Interviewer: A tryptophan on a short strand stands out at this site on the target, a phosphopantetheine-binding protein.

The target sequence is: MNSPWDPRFEALMRAALRLLEPDEPLLPDLPTTDYGLDSLAMVELLLGIEETYGIWIPDDVVEPGLFATPEMLWNTVAELCGSDSSSMT

The starting binder, a nanobody numbered sequentially along its chain, is: EVQLVESGGGLVQPGRSLTLSCAASGFNVRYYAVGWYRQAPGKQRELVAAIAGDRIEYADSVKGRFTISRDNAKNSIYLQMNSLRPEDTALYYCAKIKNPYGDWDDESNVDYWGQGTQVTVSS

How do they meet?

Designer: That tryptophan is the target's Trp56. The binder's Tyr31 makes a backbone-to-backbone hydrogen bond with it, while Ala52, Pro100 and Tyr101 lie against it, so all three binding loops, or CDRs, converge there. Every structure and outcome here is a model's prediction, untested by experiment.

Interviewer: What about swapping the binder's Gly26 to Glu, Phe27 to His and Gly53 to Asp?

Designer: In CDR1, Gly26 grazes the target's Ser83 and Asp84, and Phe27 its Ser83 and Ser85. Gly53 in CDR2 brushes target Trp56. The variant underperforms the start in silico and has no reliable pose. Added negative charge may suit this acidic target poorly.

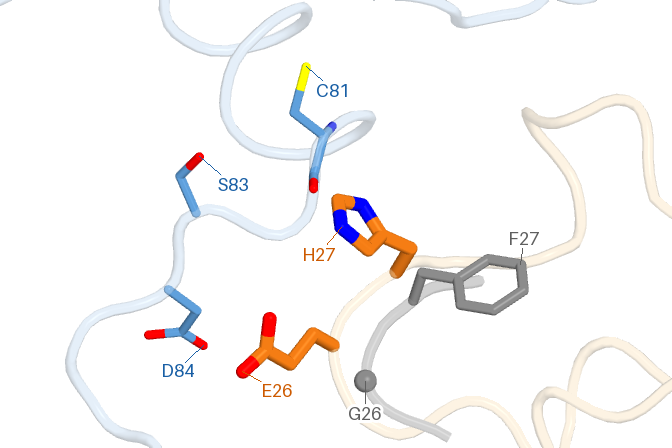
Gly26 to Glu and Phe27 to His, with old side chains gray, new ones orange, and target Cys81, Ser83 and Asp84 blue. Each close-up shows one of several predicted models, with close polar atoms joined by dashes; the text follows the consensus of the predictions, so the two can differ.

Interviewer: And Arg30 to Ile with Tyr31 to Trp, in CDR1?

Designer: Both original residues rest on the target's Pro58. Arg30 also forms a salt bridge with its Asp60, and Tyr31 reaches its Leu80. The pair is predicted to impair binding. Placement becomes uncertain, perhaps because a charge pair disappears or the larger ring fits badly.

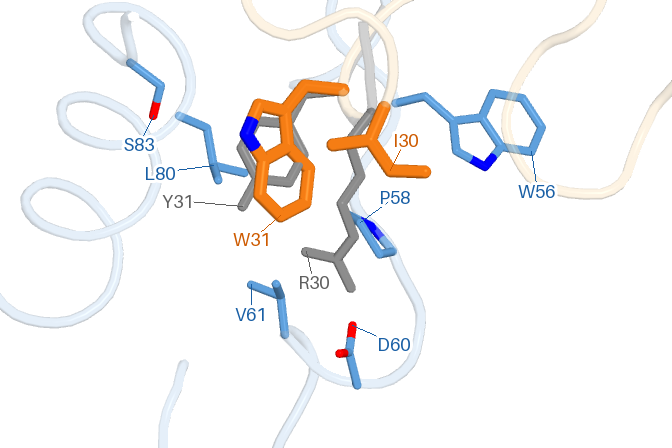
Arg30 to Ile and Tyr31 to Trp, overlaid on the earlier pose near target Trp56, Pro58, Asp60 and Leu80.

Interviewer: What does Asn99 to Tyr do alone?

Designer: Asn99, in CDR3, just reaches the target's Glu51. This swap is expected to hurt. No dependable pose emerges, and I infer that a bulky ring is hard to accommodate beside that helix.

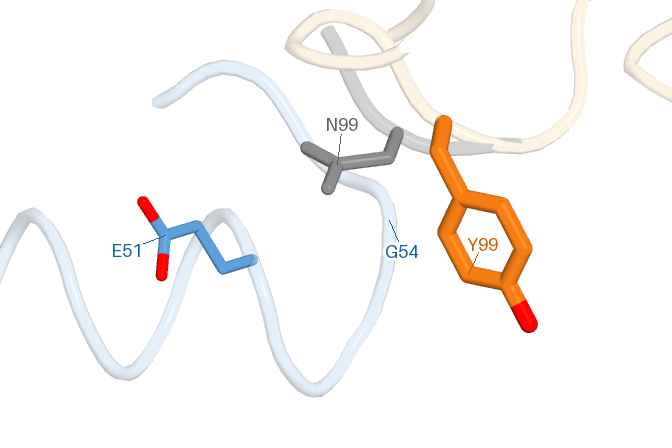
Asn99 to Tyr beside target Glu51 and Gly54.

Interviewer: How about Phe27 to Tyr, Arg30 to Gln and Gly53 to Ser?

Designer: Phe27 and Gly53 make only glancing contacts, while Arg30 pairs with the target's Asp60. The variant is inferior by the score, so the start remains the running best. Glutamine cannot keep the salt bridge, but without a trustworthy pose the cause stays open.

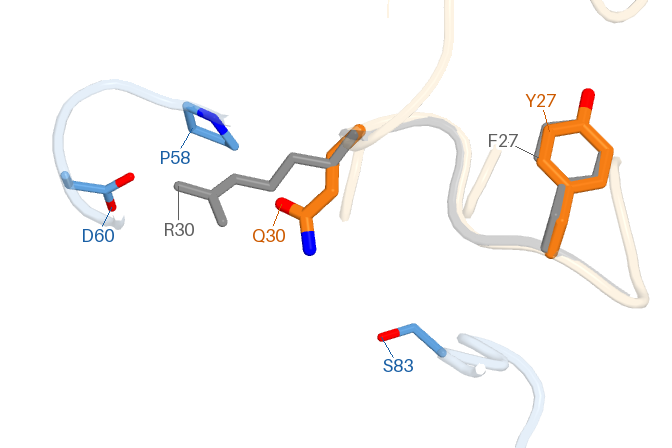
Arg30 to Gln and Phe27 to Tyr, overlaid on the earlier pose near target Pro58, Asp60 and Ser83.

Interviewer: And Ala52 to Val with Pro100 to Gln?

Designer: Ala52 in CDR2 and Pro100 in CDR3 both lie against the target's Trp56, and the proline also meets its Gly54. This variant outperforms the start in silico and becomes the running best. Both new residues contact Trp56, though the binder's Tyr101 no longer packs there, and Gln100 hydrogen-bonds to the backbone of target Ile55. Valine's larger nonpolar surface or that new bond could explain the gain.

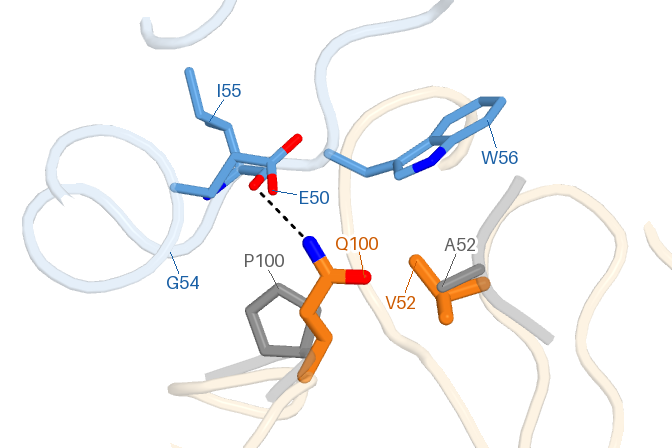
Pro100 to Gln and Ala52 to Val with target Glu50, Gly54, Ile55 and Trp56.

Interviewer: What happens with Val52 to Ala, Lys98 to Asn and Gln100 to Pro?

Designer: That reverses both swaps around the target's Trp56 and replaces a CDR3 lysine that skims its Gly54. The result is far inferior by the score, with no credible pose. Surrendering the earlier gain probably contributes, and Asn98 may add its own cost.

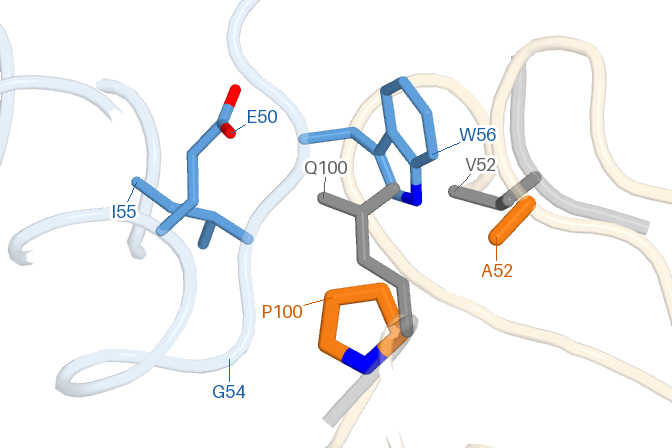
Gln100 to Pro and Val52 to Ala with target Glu50, Gly54, Ile55 and Trp56.

Interviewer: And Tyr32 to Phe, Val52 to Gly and Gln100 to Pro?

Designer: Tyr32, in CDR1, covers the target's Gly54 and Ile55 and hydrogen-bonds to its Cys81 backbone. Val52 and Gln100 sit against target Trp56. Together the swaps are expected to hurt. The binding geometry is unresolved, but glycine offers the tryptophan no side chain, which may matter.

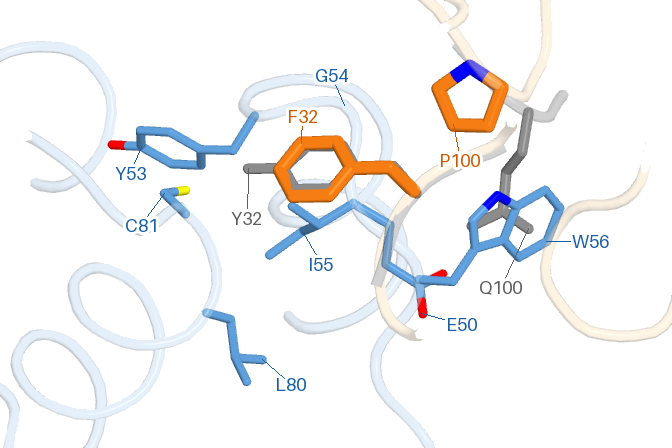
Tyr32 to Phe and Gln100 to Pro near target Gly54, Ile55, Trp56 and Cys81.

Interviewer: How do Tyr31 to Thr and Tyr101 to Lys fare?

Designer: Tyr31 holds the backbone of the target's Trp56 and leans on its Pro58 and Leu80. Tyr101, in CDR3, lies along the target helix at Leu47 and Glu50, hydrogen-bonding to the glutamate. The variant underperforms the running best in silico and cannot be placed reliably. Neither replacement offers a broad, flat ring, so lost packing is a plausible cause.

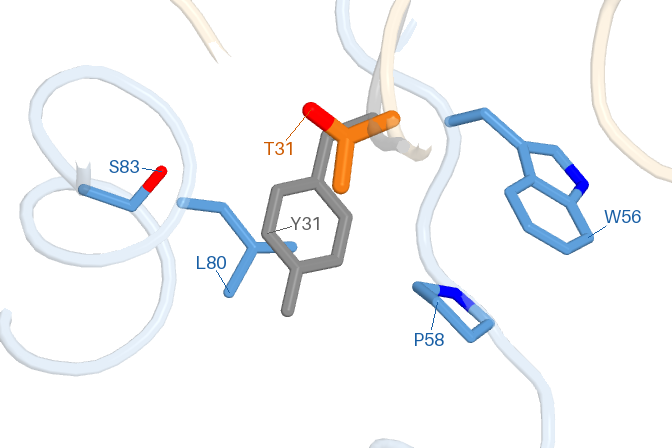
Tyr31 to Thr, overlaid on the earlier pose near target Trp56, Pro58 and Leu80.

Interviewer: What about Asn28 to Thr with Arg30 to Tyr?

Designer: Asn28, in CDR1, brushes the target's Ser83 and Asp84, and Arg30 bridges to its Asp60. Predicted binding is about the same, so the running best stays. Thr28 finds no lasting contact, while Tyr30 settles against target Trp56 and Pro58. That packing may offset the lost salt bridge.

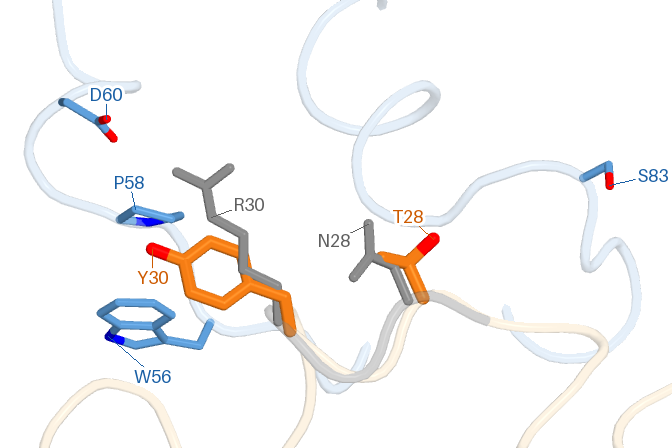
Arg30 to Tyr and Asn28 to Thr with target Trp56, Pro58, Asp60 and Ser83.

Interviewer: And Tyr32 to Arg, Gly53 to Glu and Asn99 to Gln?

Designer: Tyr32 spans the target's Gly54, Ile55 and Cys81, whereas Gly53 only skims its Trp56, and Asn99 its Glu51. These swaps are predicted to impair binding severely, and no convincing pose remains. Charged groups are costly to bury, so arginine near target Ile55 or glutamate near Trp56 could be responsible.

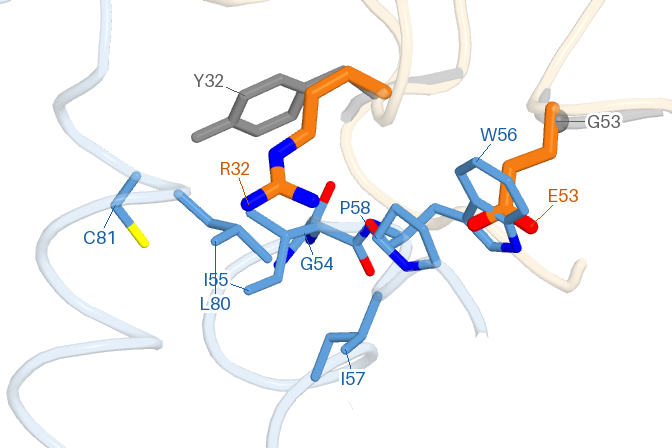
Tyr32 to Arg and Gly53 to Glu, overlaid on the earlier pose near target Gly54, Ile55, Trp56 and Cys81.

Interviewer: What comes of Tyr32 to Phe, Lys98 to Leu and Gln100 to Pro?

Designer: Tyr32 and Gln100 each hydrogen-bond to the target's backbone, at Cys81 and Ile55 respectively, and Lys98 grazes its Gly54. The variant is roughly level by the score and is not carried forward. The pose shifts, both bonds go, and the binder's Tyr101 leaves target Leu47. Phe32 nestles against target Gly54, Ile55 and Cys81, while Pro100 rests on that glycine and Leu98 brushes it. Nonpolar contact may make up for the missing bonds.

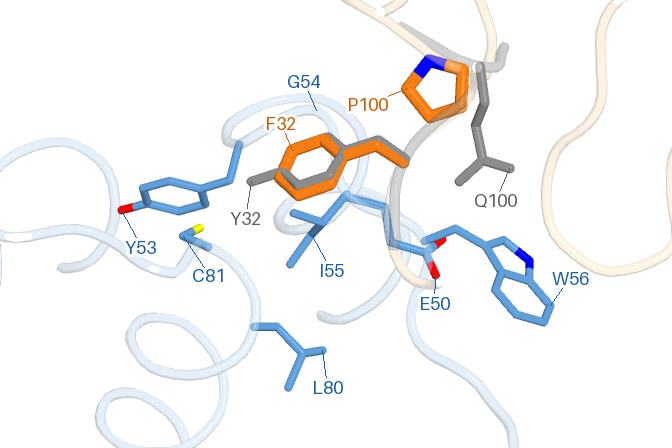
Tyr32 to Phe and Gln100 to Pro with target Gly54, Ile55, Trp56 and Cys81.

Interviewer: How about Asn28 to Gln, Tyr32 to Phe and Glu107 to Val?

Designer: Asn28 lightly touches the target's Ser83 and Asp84, Tyr32 covers its Gly54 and Ile55 while bonding to Cys81, and Glu107 in CDR3 has no consistent partner. This variant is superior by the score and becomes the running best. Gln28 grazes target Glu79, Leu80 and Gly82, Phe32 keeps the packing without the hydrogen bond, and Val107 makes no stable contact. Removing a negative charge might help against an acidic target, but no single swap can take the credit.

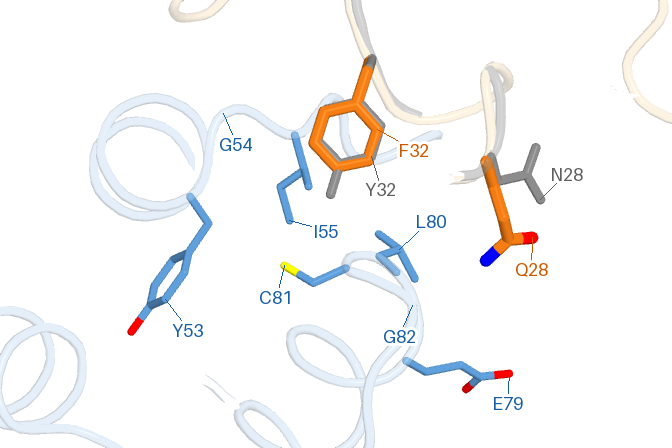
Tyr32 to Phe and Asn28 to Gln with target Gly54, Ile55, Glu79, Leu80 and Cys81.

Interviewer: And Lys98 to Asp by itself?

Designer: Lys98 has only its faint contact with the target's Gly54. The swap is expected to hurt greatly. Aspartate makes the same faint contact, so the contacts don't explain the drop. The reversed charge may be repelled by the target or may disturb the shape of CDR3.

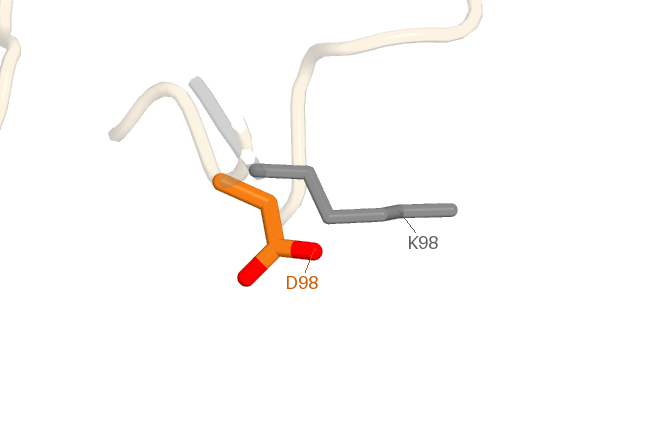
Lys98 to Asp, with no target residue close enough to be drawn.

Interviewer: What about Tyr31 to Phe, Phe32 to His and Gly53 to Thr?

Designer: Tyr31 lies on the target's Pro58 and Leu80, Phe32 on its Gly54 and Ile55, and Gly53 at the edge of its Trp56. The variant underperforms in silico by a wide margin, and its placement is uncertain. Histidine may be too polar for that patch, or threonine may crowd the tryptophan, though the missing hydroxyl at position 31 could also count.

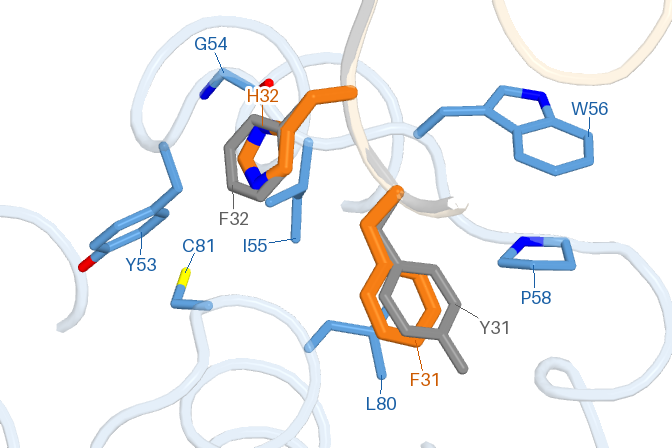
Tyr31 to Phe and Phe32 to His, overlaid on the earlier pose near target Gly54, Ile55, Trp56, Pro58 and Leu80.

Interviewer: And Tyr31 to Pro, Lys98 to Asp and Tyr101 to Met?

Designer: Tyr31 pairs with the backbone of the target's Trp56, Lys98 skims its Gly54, and Tyr101 meets its Leu47 and Glu50. The combination is far inferior by the score, with no dependable pose. Asp98 is already costly alone, so the other effects are hard to judge. Proline lacks a backbone amide hydrogen and restricts the chain, which could spoil the pairing with Trp56.

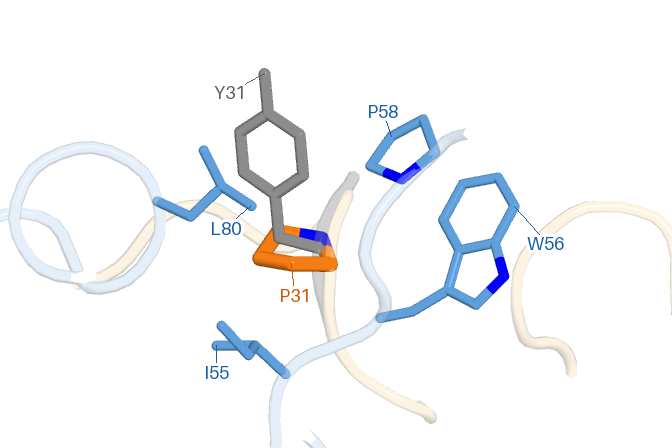
Tyr31 to Pro, overlaid on the earlier pose near target Ile55, Trp56, Pro58 and Leu80.

Interviewer: What does Gly102 to Val do?

Designer: Gly102, in CDR3, has no lasting contact with the target. The swap is predicted to improve binding greatly, giving a new running best. Valine makes no steady contact either, but the interface changes elsewhere. Asn99 now presses against target Glu51 and hydrogen-bonds to its backbone, and Phe32 reaches target Cys81. Meanwhile Arg30 loses its salt bridge, and Gln100 gives up its bond to target Ile55 and its packing on Trp56. Valine allows fewer backbone shapes than glycine, so I infer that it steadies the loop in an arrangement that suits the helix.

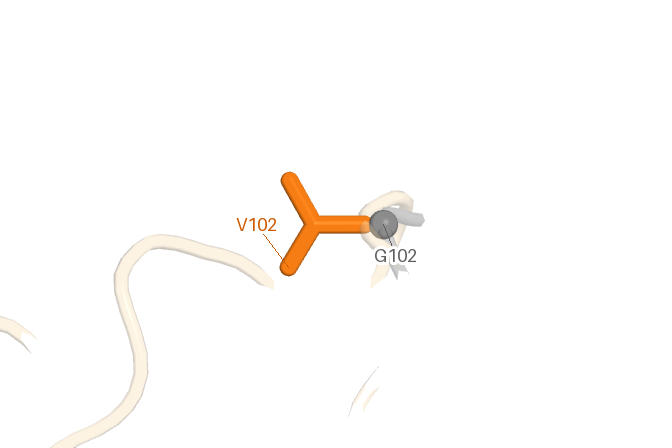
Gly102 to Val, with no target residue near enough to be shown.

Interviewer: Which design is best overall?

Designer: That one, which far outperforms the start in silico and has a confidently predicted interface. It carries Asn28 to Gln, Tyr32 to Phe, Ala52 to Val, Pro100 to Gln, Gly102 to Val and Glu107 to Val.

Its sequence is: EVQLVESGGGLVQPGRSLTLSCAASGFQVRYFAVGWYRQAPGKQRELVAAIVGDRIEYADSVKGRFTISRDNAKNSIYLQMNSLRPEDTALYYCAKIKNQYVDWDDVSNVDYWGQGTQVTVSS

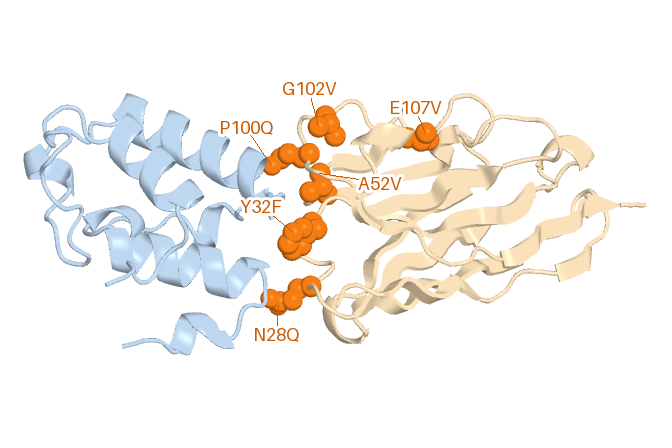
The whole final complex, with the target pale blue, the binder pale orange, and side chains that differ from the start as orange spheres.

Interviewer: So what does this target want from a binder?

Designer: The predictions favor aromatic and nonpolar cover around its strand. The binder's Tyr31 bonds to the backbone of target Trp56 and lies on Pro58 and Leu80, Phe32 covers target Gly54, Ile55 and Cys81, and Val52 rests on the tryptophan. The target's helices take neutral hydrogen-bonding side chains: Gln28 at its Glu79 backbone, Asn99 at its Glu51 backbone, and Gln100 and Tyr101 at its Glu50, with the tyrosine also covering Leu47. Valine is favored over glycine at binder position 102, probably for loop shape.

The predictions disfavor aspartate at 98 and tyrosine at 99, each costly alone. Less certainly, because those swaps come in groups, they argue against replacing Tyr31, Gly53 or Tyr101, shrinking Val52, or putting arginine or histidine at position 32.